# Side-chain recognition between a nanobody and TusB

The target is protein TusB from Enterobacterales.

Target sequence: MLYTVSRSPYQDDFNAMLGLISDTDDVLLIQNGVLLGINENRYLIELLRTGAGIYALEADIAARGLIEQISNRVQVIDYKGFVNLTVKHKQNFAW

Starting nanobody, numbered sequentially along the chain: QVQLQESGGGLVQPGGSLRLSCAASGTLVSSVNMGWYRQAPGKERELVASIAYSGKLEYAESVEGRFTISRDNVKNTLYLQMNSLKPEDTAMYYCRDFFNKSWGQGTQVTVSS

Modelled complex:
Amino acid sequence: MLYTVSRSPYQDDFNAMLGLISDTDDVLLIQNGVLLGINENRYLIELLRTGAGIYALEADIAARGLIEQISNRVQVIDYKGFVNLTVKHKQNFAW
Amino acid sequence: QVQLQESGGGLVQPGGSLRLSCAASGTLVSSVNMGWYRQAPGKERELVASIAYSGKLEYAESVEGRFTISRDNVKNTLYLQMNSLKPEDTAMYYCRDFFNKSWGQGTQVTVSS
Repeated sequence: MLYTVSRSPYQDDFNAMLGLISDTDDVLLIQNGVLLGINENRYLIELLRTGAGIYALEADIAARGLIEQISNRVQVIDYKGFVNLTVKHKQNFAW
Repeated sequence: QVQLQESGGGLVQPGGSLRLSCAASGTLVSSVNMGWYRQAPGKERELVASIAYSGKLEYAESVEGRFTISRDNVKNTLYLQMNSLKPEDTAMYYCRDFFNKSWGQGTQVTVSS
């Protein structure tokens, strides 16, 4: 499953999302969801513990001035990488 | 099929130095974010250092100023230079490819007088 996150969830929403994610899944951070990928964000550690790949769209990071704050544990991708990630999975789910 | 092979671990005295290597195949170290993790017995695996595809470096606070991550794009190899080693640096060290979600087998580092 590819989980696409476009906003920072509240704590209860986050726990529900974590309960669904496994190490065969990937998480794609877009729009305001890229804030989950910065080093100061406590929820990033929990996402990484799921074993899922954590990816963030370069354009959304740059638009928010976050290039230096994004964790190296999050792989930054362009639109080509986004398309490749969406075709890798049979299902995509928006949060 | 990404494969990561760590080497360079061993037994060293406090204050000593080691250089770890991670030879990669099936991916280019220049194209993905890579890192070094370590795990001491009974503890969770923790990030030590990472290098983004752009060259941006990040270090755990406990190793900053003592450890240096680098890569050789020609040899397709990731390095960790470890200086001023302390007993608390004793752990199994793992190479990580964040894009492909791949781990190496690990190399043991033991710092003991």

Every structure and outcome here reflects a computed view of the interface, with nothing measured in a laboratory.

## 1. E58G and F98M

The first candidate combines E58G in CDR2 with F98M in CDR3 and ranks far worse than the starting design, which remains the baseline. Binder E58 ordinarily hydrogen-bonds to target N39 and the backbone of target N72, while binder F98 rests against target R73. Glycine removes the hydrogen-bonding side chain, and methionine replaces a flat ring with a flexible chain. Either loss could explain why no reliable binding mode emerges.

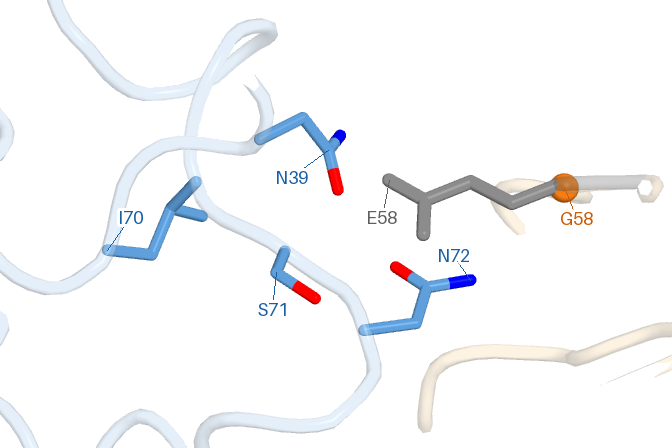
E58G overlaid on the baseline pose, with the old side chain in gray, the new residue in orange and target N39, I70, S71 and N72 in blue. These views use one predicted model apiece and draw its polar contacts as dashes; the text counts only contacts that most of the models share.

## 2. N33K and L57T

With N33K in CDR1 and L57T in CDR2, the candidate comes out far behind in the prediction. In the baseline, the short amide of binder N33 hydrogen-bonds to the target backbone at N72 and V74 and lies against target Q75. Binder L57 only grazes target N72. Lysine is probably too long to reproduce the amide's geometry, although the new placement is too uncertain to show this.

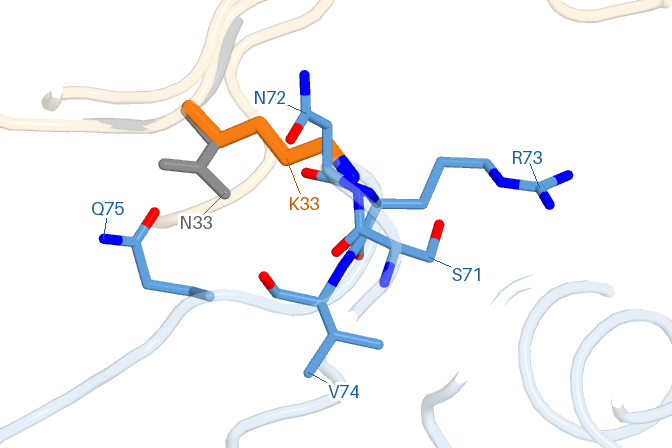
N33K superimposed on the baseline pose beside target S71 through Q75.

## 3. N33L and Y53F

Pairing N33L with the CDR2 edit Y53F is predicted to weaken binding greatly. Leucine is close to asparagine in size, but its side chain cannot hydrogen-bond to the target backbone. Y53F removes a hydroxyl from a ring in marginal contact with target E58, Q75 and V76. The lost amide is the likelier cause, but the edits are not separated and the complex has no dependable geometry.

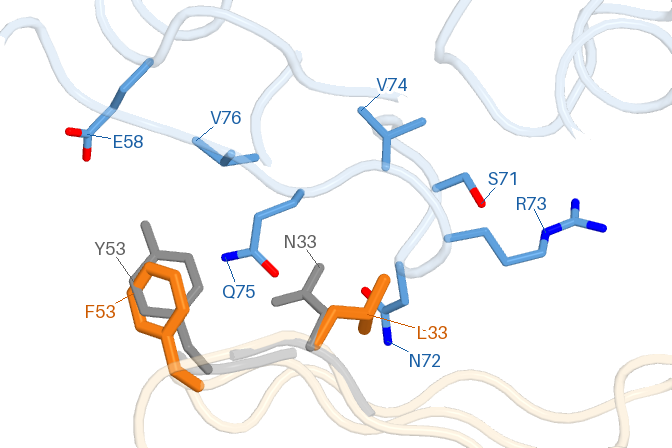
Y53F and N33L placed on the baseline pose, with target E58 and S71 through V76.

## 4. S31R and S54W

Introducing S31R in CDR1 and S54W in CDR2 gives a candidate that ranks better. Binder S54 has no stable partner, whereas tryptophan reaches target I67, I70 and V76. A broad indole suits these aliphatic side chains, and covering them plausibly drives the gain. Binder R31, like the serine before it, only brushes target Q75.

Nearby, binder Y53 settles against target V76, and binder K56 shifts a hydrogen bond from the backbone of target I67 to that of E68, which it now also leans on. The salt bridge between binder E44 and target R49 disappears. Both edits enter the baseline.

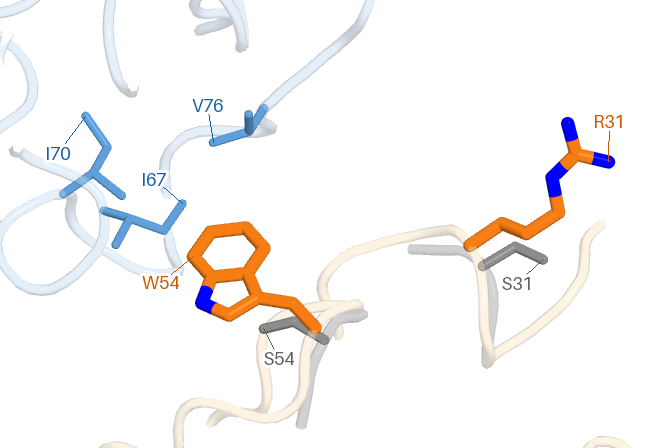
S54W and S31R, shown with target I67, I70 and V76.

## 5. S50G and F98W

The candidate carrying S50G in CDR2 and F98W underperforms badly in silico. Binder S50 holds target N72 through both side-chain and backbone hydrogen bonds. Glycine gives up the hydroxyl and makes the backbone more flexible, while tryptophan may be too large for the space beside target R73. Without a trustworthy pose, both explanations stay open.

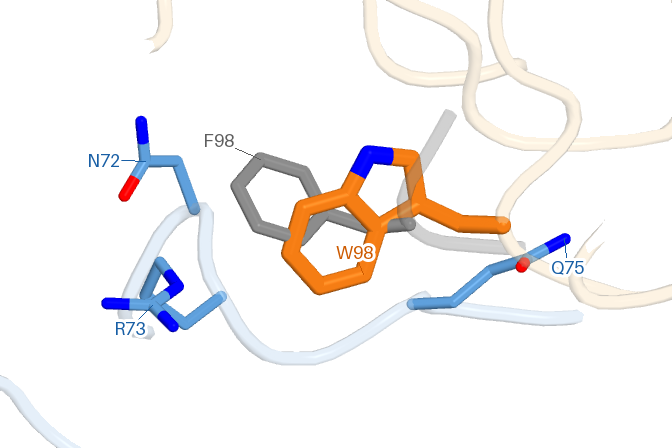
F98W beside target N72, R73 and Q75.

## 6. L57I and F98H

Together, L57I and F98H rank far worse than the baseline. Isoleucine moves a branch closer to the backbone at a position with little target contact. Histidine keeps a ring at binder position 98, but a smaller, more polar one that may be a poorer partner for target R73. The new contacts cannot be assigned with confidence.

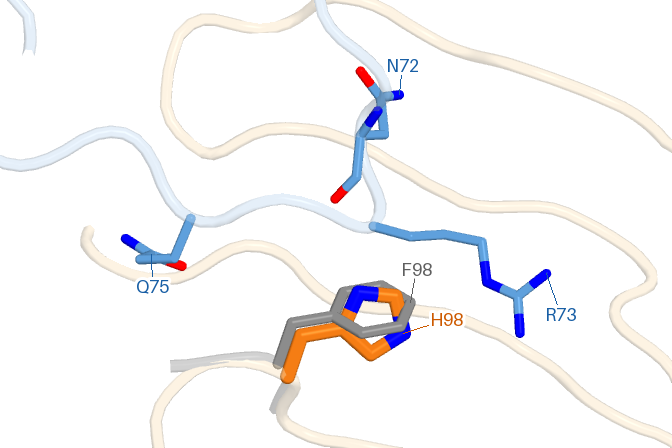
F98H with target N72, R73 and Q75.

## 7. A52S and F99L

The edits A52S in CDR2 and F99L in CDR3 are predicted to strengthen binding greatly. Binder L99 retains the backbone hydrogen bond to target Y55 and still fits against Y55 and Q75, though it loses phenylalanine's contact with target I77. Binder position 52 stays at the fringe of target N72.

These contacts do not explain so large a gain. Leucine may fit more easily, or serine may steady CDR2. Both edits are carried forward.

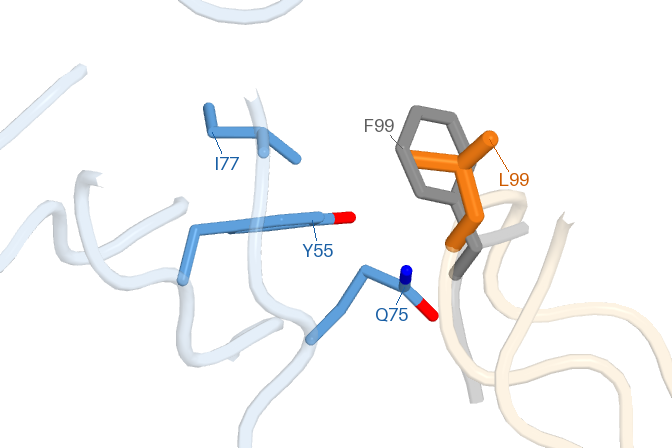
F99L alongside target Y55, Q75 and I77.

## 8. K56Y and E58K

Two CDR2 edits, K56Y and E58K, put the candidate far behind the new baseline in the prediction. Binder K56 donates hydrogen bonds to the target backbone at E68 and I70, an arrangement that a rigid tyrosine is unlikely to copy. E58K reverses a charge and puts a donor where an acceptor meets target N39 and N72. Either change could account for the poorly defined complex.

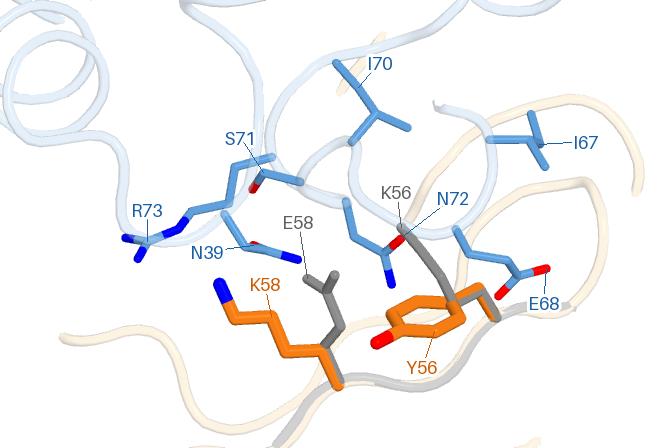
K56Y and E58K overlaid on the baseline pose, near target residues including N39, E68, I70 and N72.

## 9. I51G and E58T

Combining I51G and E58T, both in CDR2, is predicted to weaken binding sharply. Threonine is polar but probably too short to reach target N39 and N72 as glutamate does. Binder I51 hardly meets the target, so any cost of glycine there may come from reduced support for the loop. No clear binding orientation remains.

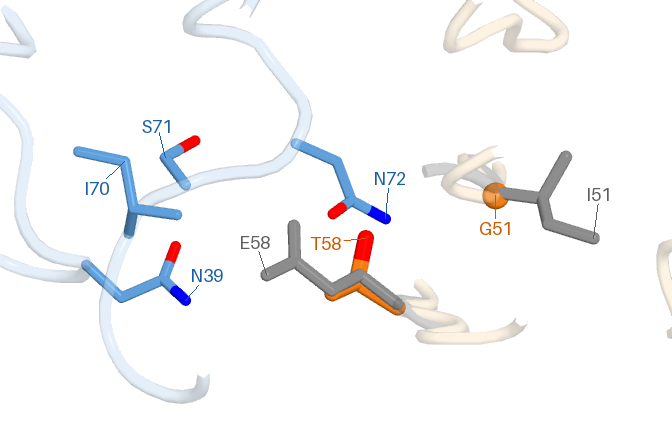
E58T and I51G mapped onto the baseline pose, with target N39, I70, S71 and N72.

## 10. S50Q and L99D

The candidate with S50Q and L99D ranks far worse. Glutamine needs more room than serine and may crowd target N72. Aspartate puts a charge where leucine offers a nonpolar surface to target Y55 and Q75, and shielding a charge from water is costly. Both readings are inferences from the baseline, since the candidate's placement is unreliable.

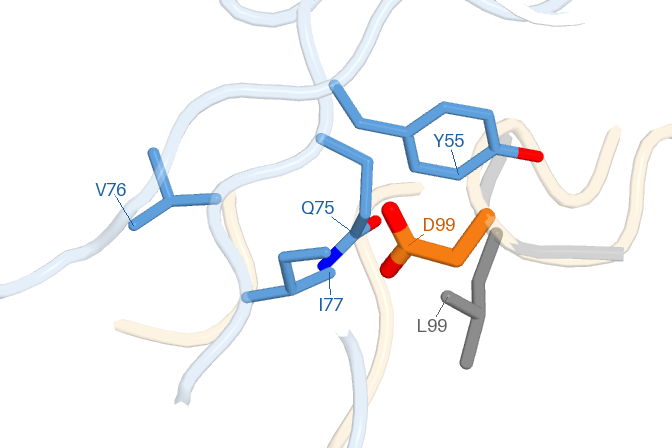
L99D superimposed on the baseline pose among target Y55, Q75, V76 and I77.

## 11. F98Y and L99I

With F98Y and L99I, the nanobody underperforms by a wide margin in silico. Tyrosine adds a hydroxyl to the ring that meets target R73, and isoleucine shifts the branch of the side chain that meets target Y55 and Q75. That such modest edits leave the pose in doubt suggests a strict shape requirement at one or both CDR3 positions.

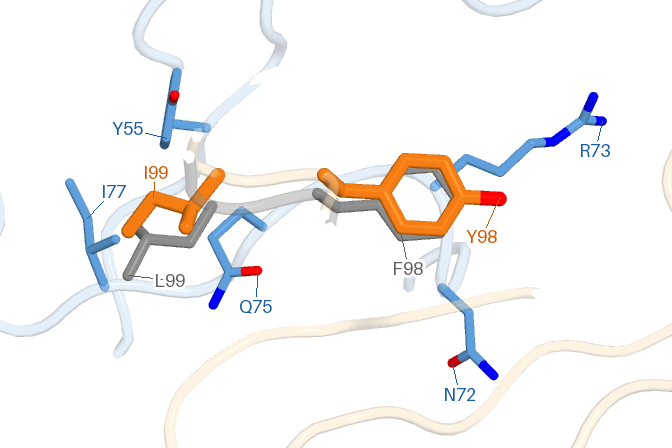
L99I and F98Y with target Y55, N72, R73, Q75 and I77.

## 12. S50G and L99I

Bringing S50G and L99I together leaves the candidate far behind in the prediction. The hydroxyl that bonds to target N72 is gone, the surface facing target Y55 is reshaped, and no convincing complex forms. Keeping binder F98 is therefore not enough to offset this pair, though the cost of each edit alone is unknown.

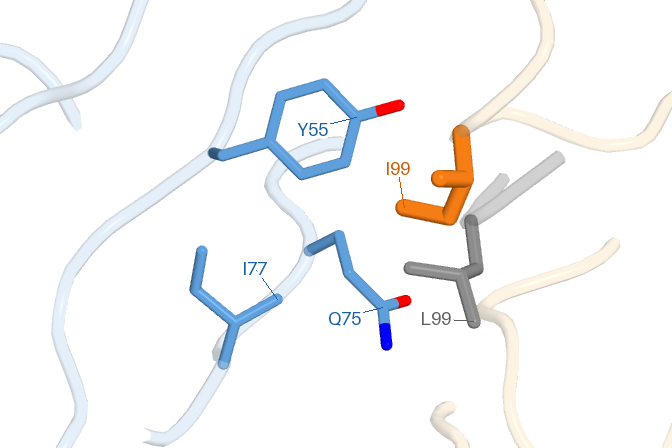
L99I next to target Y55, Q75 and I77.

## 13. K56E and L99F

The edit K56E, paired with the reversion L99F, ranks far worse. Glutamate cannot replace lysine as a donor to the backbone carbonyls of target E68 and I70, and E68 may also repel it. Phenylalanine at binder position 99 sits against target Y55 in earlier baselines, so suspicion for the now uncertain pose falls mainly on K56E, although that edit is not tested alone.

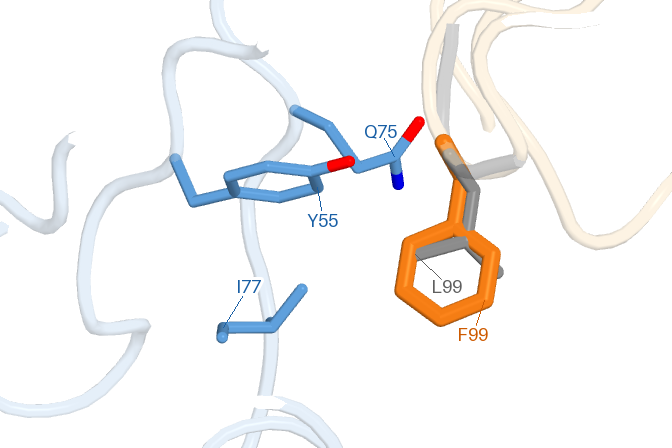
L99F placed on the baseline pose beside target Y55, Q75 and I77.

## 14. V32R and Y53I

A candidate bearing V32R in CDR1 and Y53I comes out behind in the prediction. Binder position 32 still only skims target Q75, and isoleucine preserves tyrosine's contact with target V76. Elsewhere, binder W54 gains contact with target I61 and the backbone of binder D97 bonds to target Q75, while binder K101 loses contact with target G53. This exchange does not clearly explain the decline, and it shows that new contacts need not improve a design.

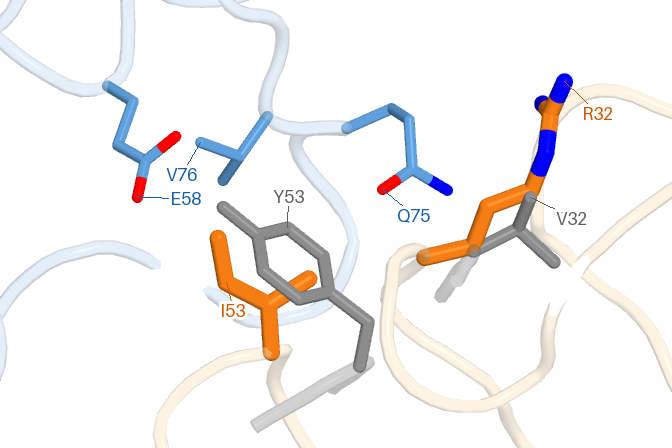
Y53I and V32R with target E58, Q75 and V76.

## 15. S50F and L57E

The pair S50F and L57E is predicted to weaken binding severely. Phenylalanine removes the hydroxyl that engages target N72 and puts a bulky ring in a close-fitting site. L57E adds a charge at the edge of the interface, next to binder E58. Crowding at position 50 is a reasonable guess, but there is no well-defined pose to check it against.

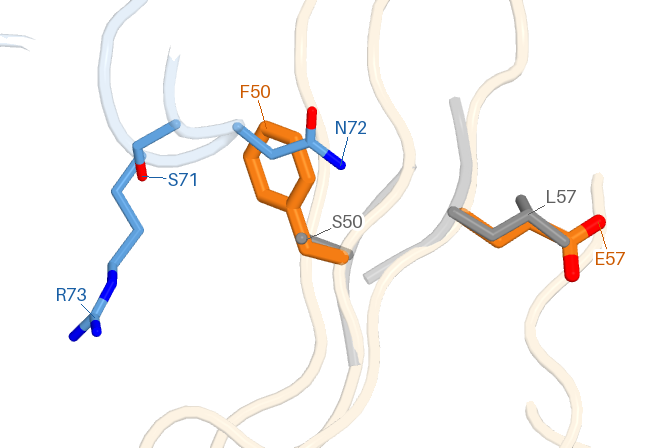
S50F and L57E overlaid on the baseline pose near target S71, N72 and R73.

## 16. Y53L and E58K

Making Y53L and E58K produces a candidate that ranks far worse. Leucine could in principle keep a nonpolar contact with target V76, but lysine cannot accept glutamate's hydrogen bonds from target N39 and N72. As with every other replacement of binder E58, the binding mode becomes uncertain. This points to a need for the carboxylate, although each case includes a second edit.

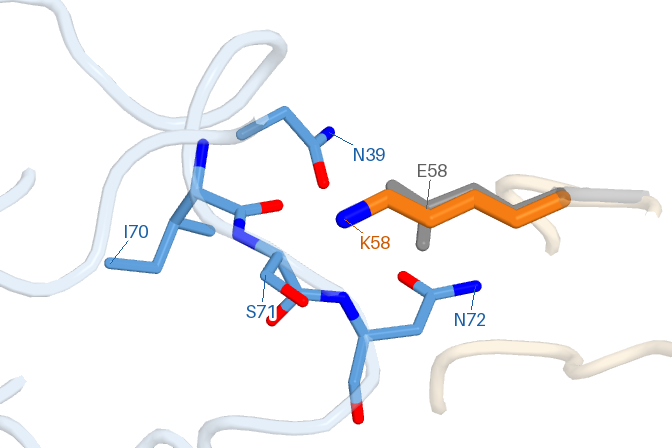
E58K mapped onto the baseline pose beside target N39, I70, S71 and N72.

## 17. L57T and F98L

The combination of L57T and F98L underperforms heavily in silico. Binder T57 stays peripheral, but L98 lies against target N72 instead of R73. Binder L99 loses its backbone hydrogen bond to target Y55, and binder N33 no longer presses against target Q75. Binder K101 trades a hydrogen bond to the target backbone at D25 for one at G51. These shifts suggest that the F98 ring helps position the rest of CDR3, though L57T may contribute.

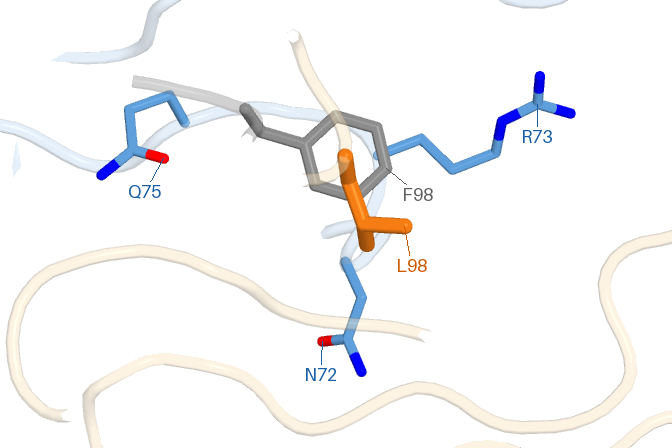
F98L among target N72, R73 and Q75.

## 18. F98V and L99R

Editing CDR3 with F98V and L99R puts the candidate far behind in the prediction. Valine offers target R73 much less surface than a phenyl ring does. Arginine brings a long, charged side chain to the place leucine fills beside target Y55 and Q75. Either could unseat the loop, and the complex cannot be modelled reliably.

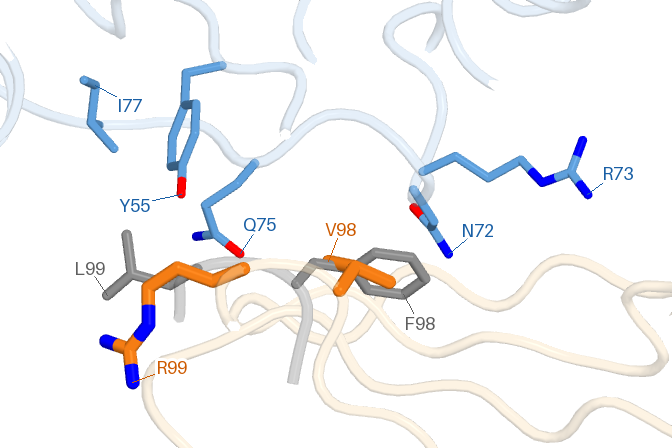
L99R and F98V with target Y55, N72, R73, Q75 and I77.

## 19. V29F and S50T

With V29F in CDR1 and S50T, the candidate outperforms the baseline in silico. Threonine keeps serine's hydrogen bonds and close fit to target N72 while adding only a methyl group. Binder position 29 has no persistent target contact before or after the edit.

The new interactions appear at binder R31, which forms a salt bridge with target E58 and a backbone hydrogen bond to target Q75. F29 may reshape CDR1 to allow this, but neither edit can be credited alone. Both are kept.

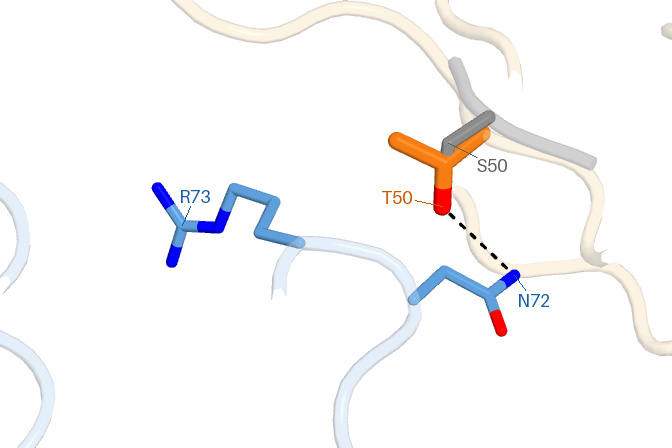
S50T beside target N72 and R73.

## The resulting design and what TusB favors

Candidate 19 is the best design overall. It carries V29F, S31R, S50T, A52S, S54W and F99L, ranks far better than the starting nanobody, and has a confidently predicted interface.

Final sequence: QVQLQESGGGLVQPGGSLRLSCAASGTLFSRVNMGWYRQAPGKERELVATISYWGKLEYAESVEGRFTISRDNVKNTLYLQMNSLKPEDTAMYYCRDFLNKSWGQGTQVTVSS

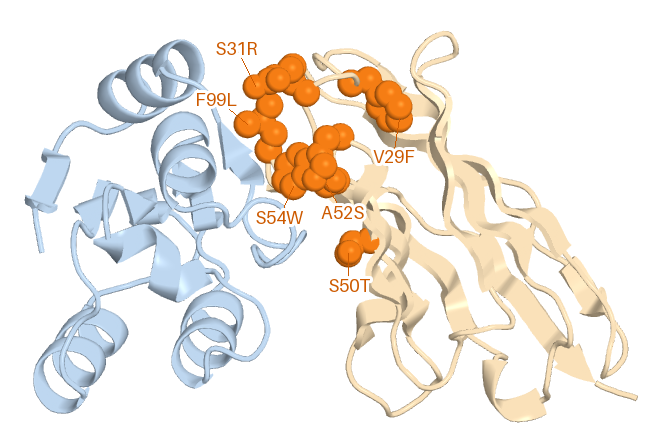
The whole final complex, with the target in pale blue, the binder in pale orange and side chains that differ from the start as orange spheres.

The predictions favor a binder that matches the target stretch from E68 to Q75 with well-placed hydrogen bonds, many of them to its backbone. On the nanobody, this means an amide at position 33, a small hydroxyl-bearing side chain at 50, lysine at 56 and glutamate at 58. All of these engage target N72.

Around that polar core, the favored binder has nonpolar side chains of particular shapes. W54 covers target I67, I70 and V76, Y53 adjoins target V76, F98 meets target R73, and L99 fits against target Y55 and Q75. Positive charges complete the interface, with binder R31 paired to target E58 and binder K101 to target D26.

The predictions disfavor candidates that replace binder N33 or E58, reverse the charge at 56, put glycine or a large side chain at 50, or place a charge or isoleucine at 99. Every candidate that replaces F98 also ranks far worse, even with another aromatic ring. Because the edits come in pairs, these preferences are inferences, but they favor preserving the hydrogen bonds around target N72 and seeking additional contact at the edges of the site.